The target is a nucleotidyltransferase from an Acidimicrobiales bacterium, or possibly one domain of it. Its site is a helical surface where acidic side chains lie beside hydrophobic ones, and the binder is a nanobody, numbered sequentially along its chain.

Target sequence: MSRIDAQKAQLQKARDFLDRILNSEENEIQRAAAIQAFEVGFELAWKYLKNLVEENGTLVASPKSVFREAAKQGLLESPEVWFDFLIARNNTVHTYIEDLANEVYKFIRISFLDELDKLIRIEI

Starting nanobody: QVQLQESGGGLVQPGGSLRLSCAASGTLSKFFTIGWYRQAPGKERELVASIINGRELNYAESVEGRFTISRDNVKNTLYLQMNSLKPEDTAMYYCRDGLSQSWGQGTQVTVSS

All structures and effects of sequence changes described here are inferred by computational prediction, not measured. At the outset, the nanobody's CDR1 lies against target Asp84, Ile87, Ala88 and the stretch from Asp99 to Phe107. CDR2 touches Ile87, while CDR3 reaches Glu80, Val81, Asp84, Glu103, Lys106 and Phe107. Each mutant is made from, and compared with, the best design so far, called the parent. Edits always refer to the nanobody.

The first edit, Leu28Trp, replaces a CDR1 leucine that has no steady contact with the target. Applied to this binder, it is predicted to be beneficial for binding. The tryptophan only grazes target Glu103, while the nanobody's Trp103 now rests against target Glu80. These modest contacts do not clearly explain the gain. The mutant becomes the parent.

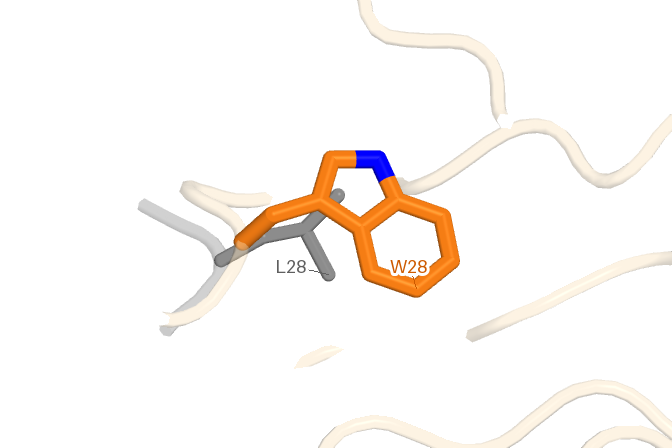
Leu28Trp, with no target residue near enough to draw; in close-ups the old side chain is gray, the new one orange and target residues blue. Throughout, dashed lines are the polar contacts of just the one model drawn; some don't hold up in repeat predictions, and the text doesn't count them.

Thr33Phe/Glu56Phe alters a CDR1 threonine that hydrogen-bonds to target Asp84 through both backbone and side chain, and a CDR2 glutamate with no lasting contact. Binding drops sharply, per model. No reliable pose emerges. Phenylalanine cannot replace the hydroxyl's bond to Asp84, a plausible cause, though the second edit may contribute.

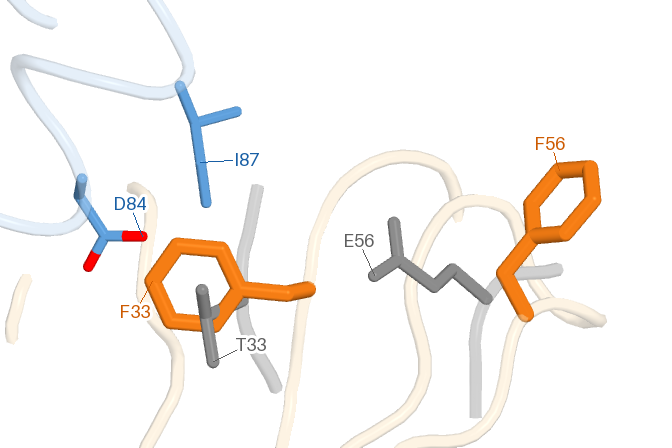
Thr33Phe/Glu56Phe laid onto the parent's pose, with target Asp84 and Ile87.

Next, Phe32Leu/Ile52Val is examined. In CDR1, Phe32 lies against target Ile87, Ala88, Glu103, Val104 and Phe107; in CDR2, Ile52 touches Ile87. Predicted binding is greatly enhanced. Leu32 keeps Ile87, Ala88 and Phe107 and makes a backbone hydrogen bond to Glu103, and Val52 still meets Ile87. The nanobody also gains hydrogen bonds from Ser29 to target Glu103 and from Asn53 to target Asn91. Smaller hydrophobic side chains may let both loops settle closer. The two edits are carried forward into the new parent.

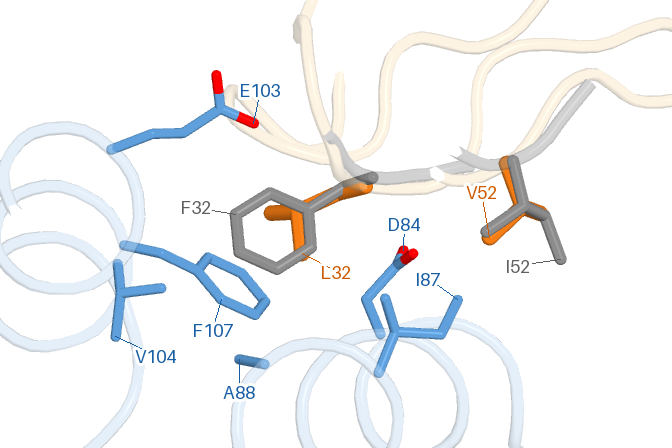
Phe32Leu/Ile52Val, with target Ile87, Ala88, Glu103, Val104 and Phe107.

Ser29Val/Gln101Phe changes the serine bonded to target Glu103 and a CDR3 glutamine that contacts target Val81 and Phe107 and hydrogen-bonds to Asp84. Following these edits, the binder is expected to bind far less tightly. Its placement becomes uncertain. Each edit takes a hydrogen-bond donor away from a carboxylate, and either could be responsible.

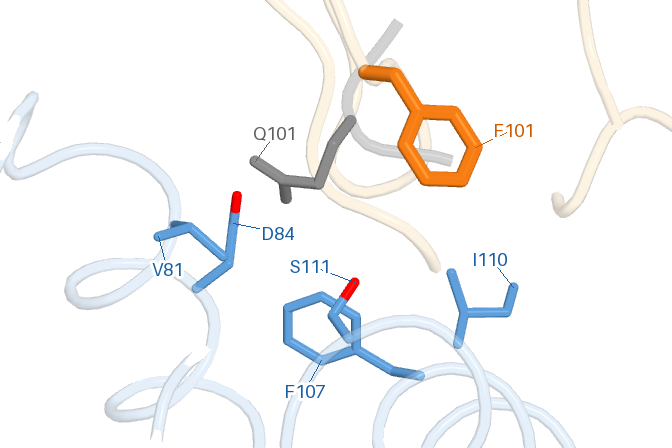
Gln101Phe from this mutant, laid onto the parent's pose, with target Val81, Asp84 and Phe107.

Ser29His changes only the serine that donates a hydrogen bond to target Glu103. The edit is predicted to be strongly detrimental to binding, and no dependable complex is found. Histidine can also donate such a bond, so the size or geometry of its ring is a likelier problem than polarity.

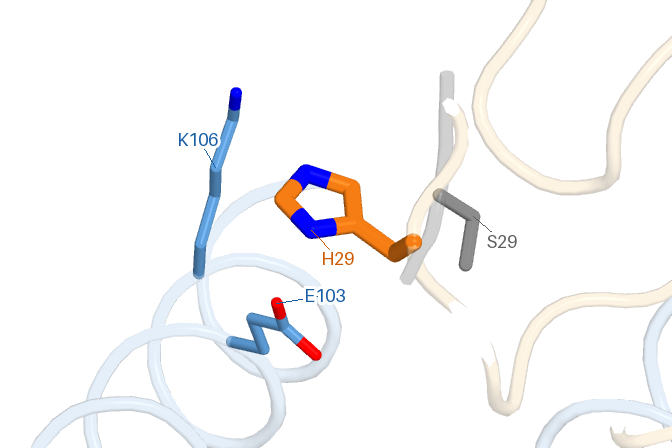
Ser29His, with target Glu103 and Lys106.

Ser29Gln offers a flexible amide in place of the same hydroxyl at target Glu103. Binding falls steeply, per model, again without a well-defined pose. Together with the histidine result, this suggests that a longer donor cannot stand in for the compact serine.

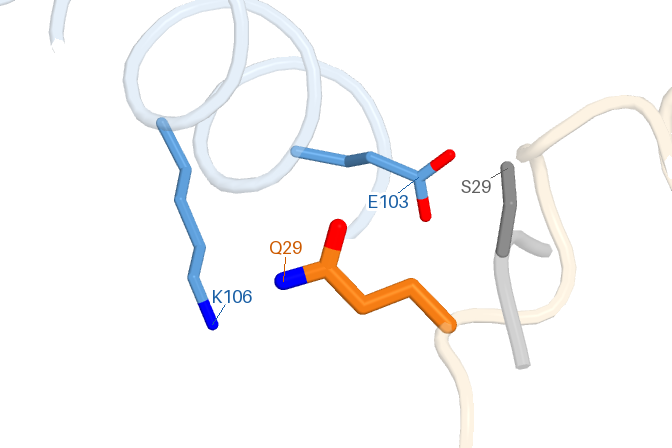
Ser29Gln laid onto the parent's pose, with target Glu103 and Lys106.

Leu32Phe restores the original ring where leucine contacts target Ile87, Ala88 and Phe107 and bonds through its backbone to Glu103. Modelled binding is greatly diminished. The ring regains its contact with Val104, but the backbone bond disappears, as do the hydrogen bonds from nanobody Ser29, Asn53 and Gln101. Because Val52 remains, this mutant isolates the value of Leu32. The ring touches more residues, yet seems to keep neighboring polar groups from their partners.

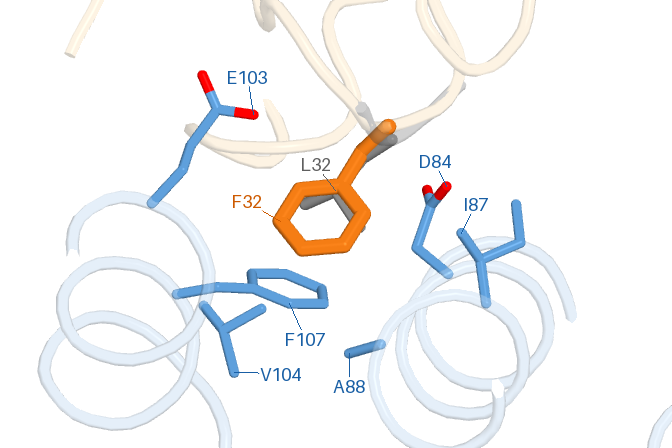
Leu32Phe, with target Ile87, Ala88, Glu103, Val104 and Phe107.

In Lys30His/Leu99Phe, the CDR1 lysine being replaced forms a salt bridge with target Asp99 and a backbone bond to Glu103; the CDR3 leucine lies against Glu103, Lys106 and Phe107. This binder is expected to hold the target much less tightly. His30 bonds to Glu103 but makes no salt bridge, and Phe99 trades Glu103 for Ile110. Nanobody Phe31 shifts toward target Ala88 and Val104, losing Asp99 and its backbone bond to Glu103. The lost charge pair and displaced CDR1 may account for the decline, though the edits cannot be separated.

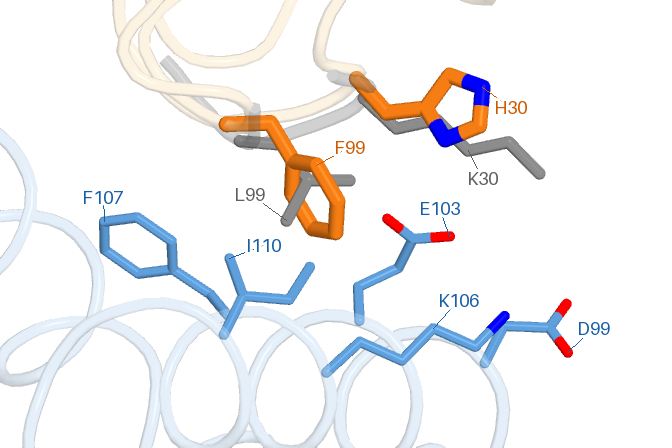
Lys30His/Leu99Phe, with target Asp99, Glu103, Lys106, Phe107 and Ile110.

Ser29Arg/Thr33Trp replaces the two small hydroxyl residues that bond to target Glu103 and Asp84, respectively. The pair is predicted to be highly detrimental, with no convincing binding mode. Arginine complements glutamate in charge, but both new side chains are probably too large to reproduce these short-range bonds.

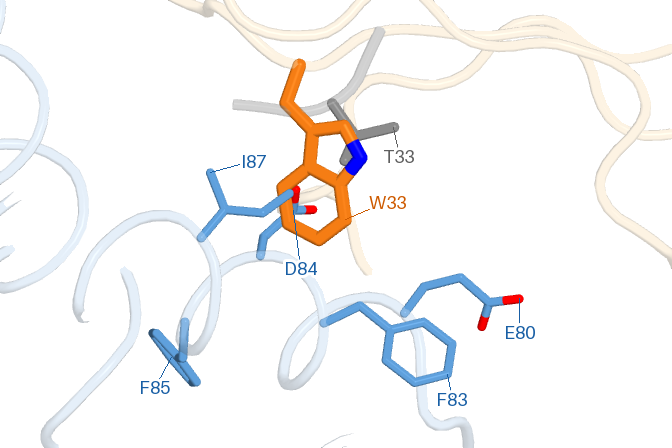
Thr33Trp from this mutant, laid onto the parent's pose, with target Glu80, Asp84 and Ile87.

Leu32Phe/Thr33Arg changes the leucine at target Ile87, Ala88 and Phe107 together with the threonine at Asp84. Binding drops markedly, per model. Arg33 forms salt bridges with target Glu80 and Asp84 and touches Ile87, which Phe32 no longer reaches. Nanobody Tyr37 gains a hydrogen bond to Glu80, while Arg96 stops packing against it. The new charge pairs do not rescue a design carrying Phe32, already unfavorable alone, so the arginine's own effect is unclear.

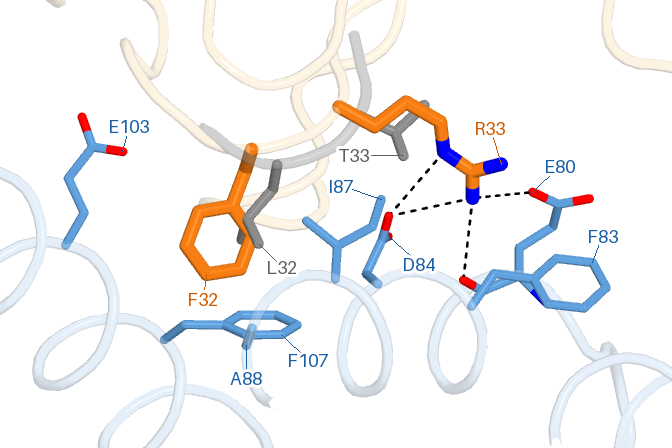
Leu32Phe/Thr33Arg, with target Glu80, Asp84, Ile87, Ala88 and Phe107.

Ser29Gly/Leu99Glu concerns the serine bonded to target Glu103 and the leucine against Glu103, Lys106 and Phe107. Predicted binding is severely diminished, and the nanobody has no settled position. Glycine removes the hydroxyl and may loosen the loop. Glutamate could pair with Lys106, but also brings negative charge near Glu103 at the expense of hydrophobic contact.

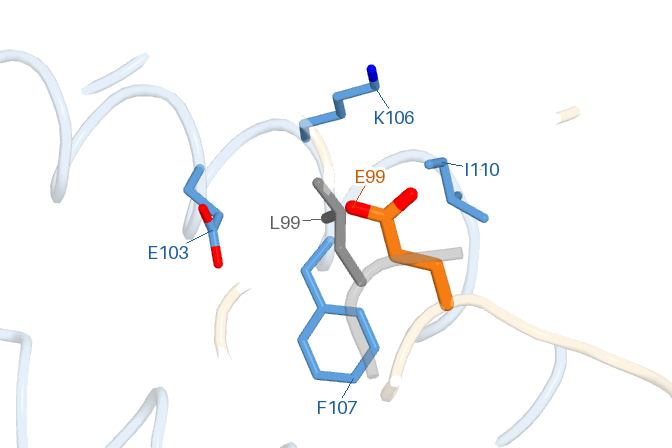
Leu99Glu from this mutant, laid onto the parent's pose, with target Glu103, Lys106 and Phe107.

Leu99Gln/Gln101Tyr alters both CDR3 residues that touch target Phe107, including the glutamine bonded to Asp84. Following these edits, the binder is expected to bind far more weakly. No trustworthy pose is obtained. A polar amide may cover Phe107 less well than leucine, and tyrosine may not fit where glutamine does.

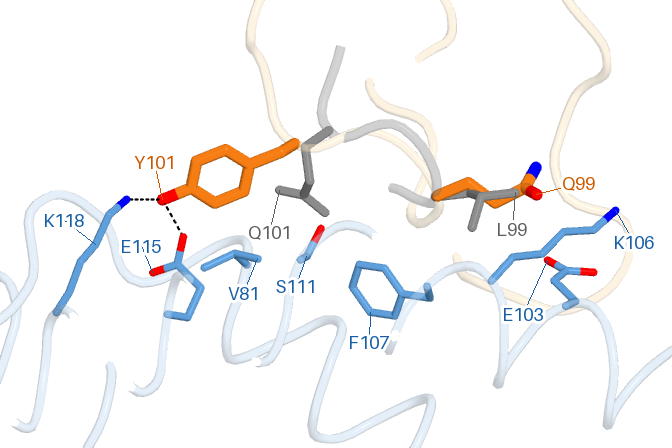
Leu99Gln/Gln101Tyr, with target Val81, Glu103, Lys106 and Phe107.

Arg96Phe replaces a CDR3 arginine that forms a salt bridge with target Asp84, lies against Glu80 and hydrogen-bonds to its backbone. The edit is predicted to be roughly neutral for binding. Phe96 keeps the Glu80 contact, nanobody Arg45 gains a salt bridge to Glu80, and Gln101 bonds to the backbone of target Val81 while leaving Phe107. These gains may offset the losses. The bond from Ser29 to target Glu103 also disappears, so that bond alone is unlikely to explain the preference for serine. The parent is retained.

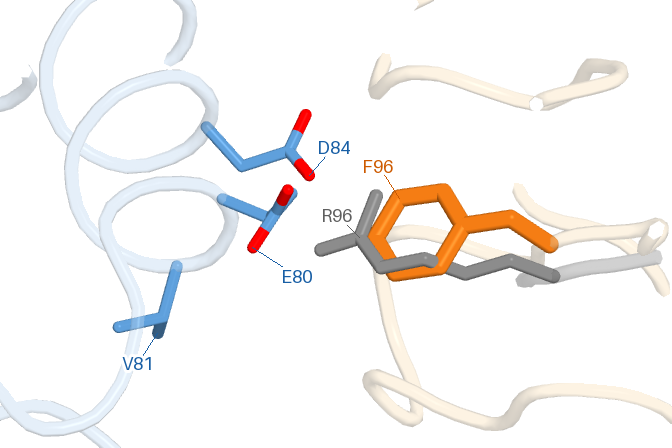
Arg96Phe, with target Glu80, Val81 and Asp84.

Leu99Trp/Gln101Tyr puts aromatic rings in place of the leucine and glutamine at target Phe107, the latter also touching Val81 and Asp84. Binding falls substantially, per model. Trp99 contacts Glu103, Phe107 and Ile110, while Tyr101 moves to Ser111 and hydrogen-bonds to Glu115 and Lys118. Both Tyr101 and the backbone of nanobody Thr33 lack the parent's bonds to Asp84, suggesting that the new peripheral contacts are a poor exchange for central ones.

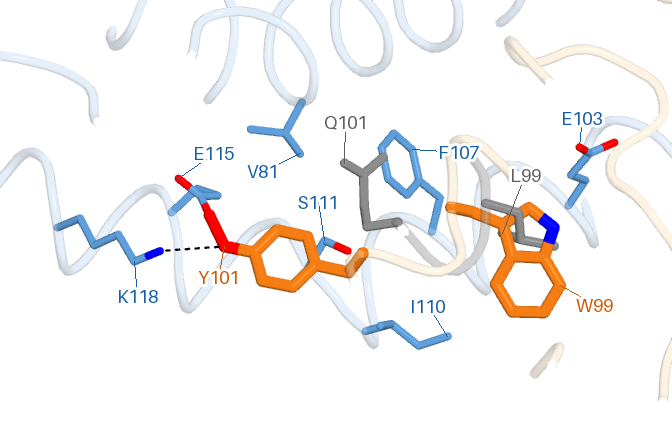
Leu99Trp/Gln101Tyr, with target Phe107, Ile110, Ser111, Glu115 and Lys118.

Ser29Asp/Phe31Leu changes the serine at target Glu103 and a CDR1 phenylalanine that covers Asp99, Leu100 and Glu103, with a backbone bond to the last. Modelled binding is greatly diminished, leaving the pose undetermined. Aspartate probably repels Glu103, and leucine offers less surface than the ring; their shares of the loss are unknown.

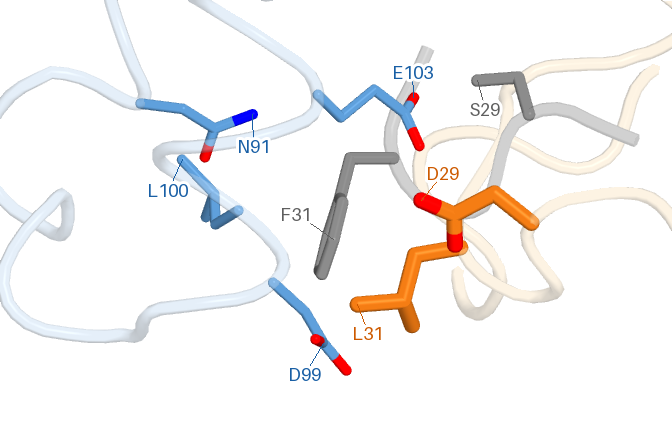
Ser29Asp/Phe31Leu laid onto the parent's pose, with target Asp99, Leu100 and Glu103.

Arg96Lys/Leu99Lys replaces the arginine at target Glu80 and Asp84 and the leucine at Glu103, Lys106 and Phe107. This binder is expected to bind much less tightly, and no credible complex results. Since position 96 tolerates phenylalanine, suspicion falls on Lys99, which would place a positive charge beside target Lys106, although neither lysine is tested alone.

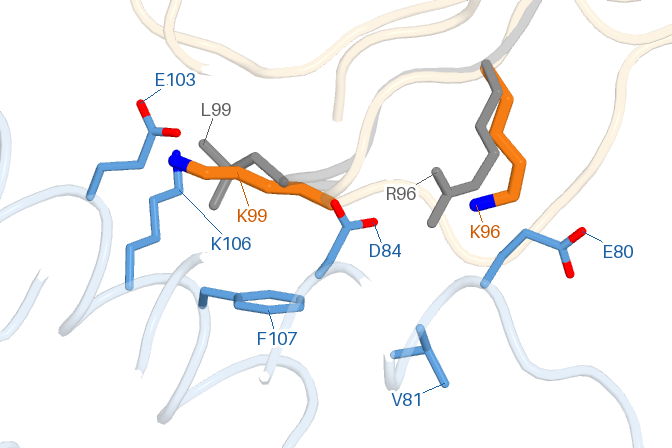
Arg96Lys/Leu99Lys laid onto the parent's pose, with target Glu80, Asp84, Lys106 and Phe107.

Phe31Tyr/Leu32Phe edits the ring over target Asp99, Leu100 and Glu103 and the leucine at Ile87, Ala88 and Phe107. The pair is predicted to be strongly detrimental. Tyr31 keeps the ring's contacts and adds a hydrogen bond to Asp99, but nanobody Ser29, Asn53 and Gln101 lose the same bonds as with Leu32Phe alone. Phe32 is therefore the likely cause.

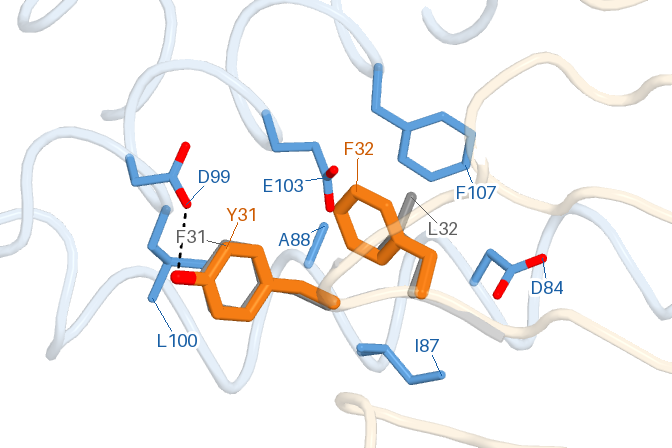
Phe31Tyr/Leu32Phe, with target Ile87, Ala88, Asp99, Leu100, Glu103 and Phe107.

The best design overall is Leu28Trp/Phe32Leu/Ile52Val, which has a confidently modelled interface and is predicted to bind far better than the starting nanobody.

Final nanobody: QVQLQESGGGLVQPGGSLRLSCAASGTWSKFLTIGWYRQAPGKERELVASIVNGRELNYAESVEGRFTISRDNVKNTLYLQMNSLKPEDTAMYYCRDGLSQSWGQGTQVTVSS

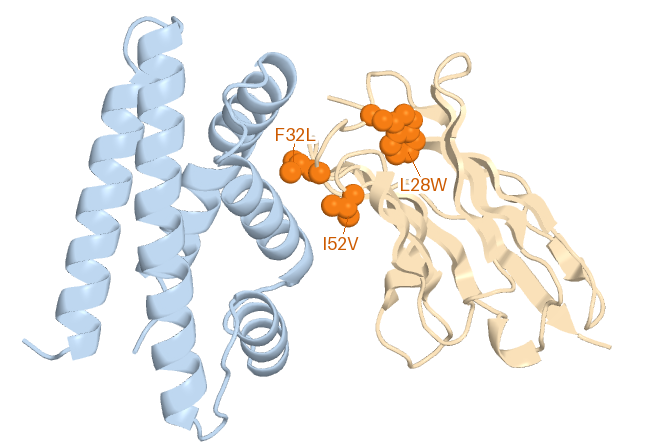
The final complex, with the target pale blue, the nanobody pale orange and side chains that differ from the start as orange spheres.

On this target, the predictions favor modest hydrophobic side chains surrounded by well-placed hydrogen bonds. CDR1 carries much of the interface. The clearest preferences are leucine over phenylalanine at nanobody position 32, against target Ile87, Ala88 and Phe107, and serine at 29, beside target Glu103. Tryptophan is favored at 28 for unclear reasons, and valine at 52 accompanies the largest gain without being tested alone.

Evidence from paired edits supports keeping the nanobody's Lys30 for target Asp99, an aromatic ring at 31 over Leu100, Thr33 and Gln101 for Asp84, and Leu99 against Phe107. Position 96 accepts either arginine or phenylalanine. The predictions disfavor longer side chains at 29 and, less certainly, bulky ones at 33 and 101 and polar, charged or aromatic replacements at 99. Added contacts are not favored when they come at the cost of the fit around target Asp84 and Glu103.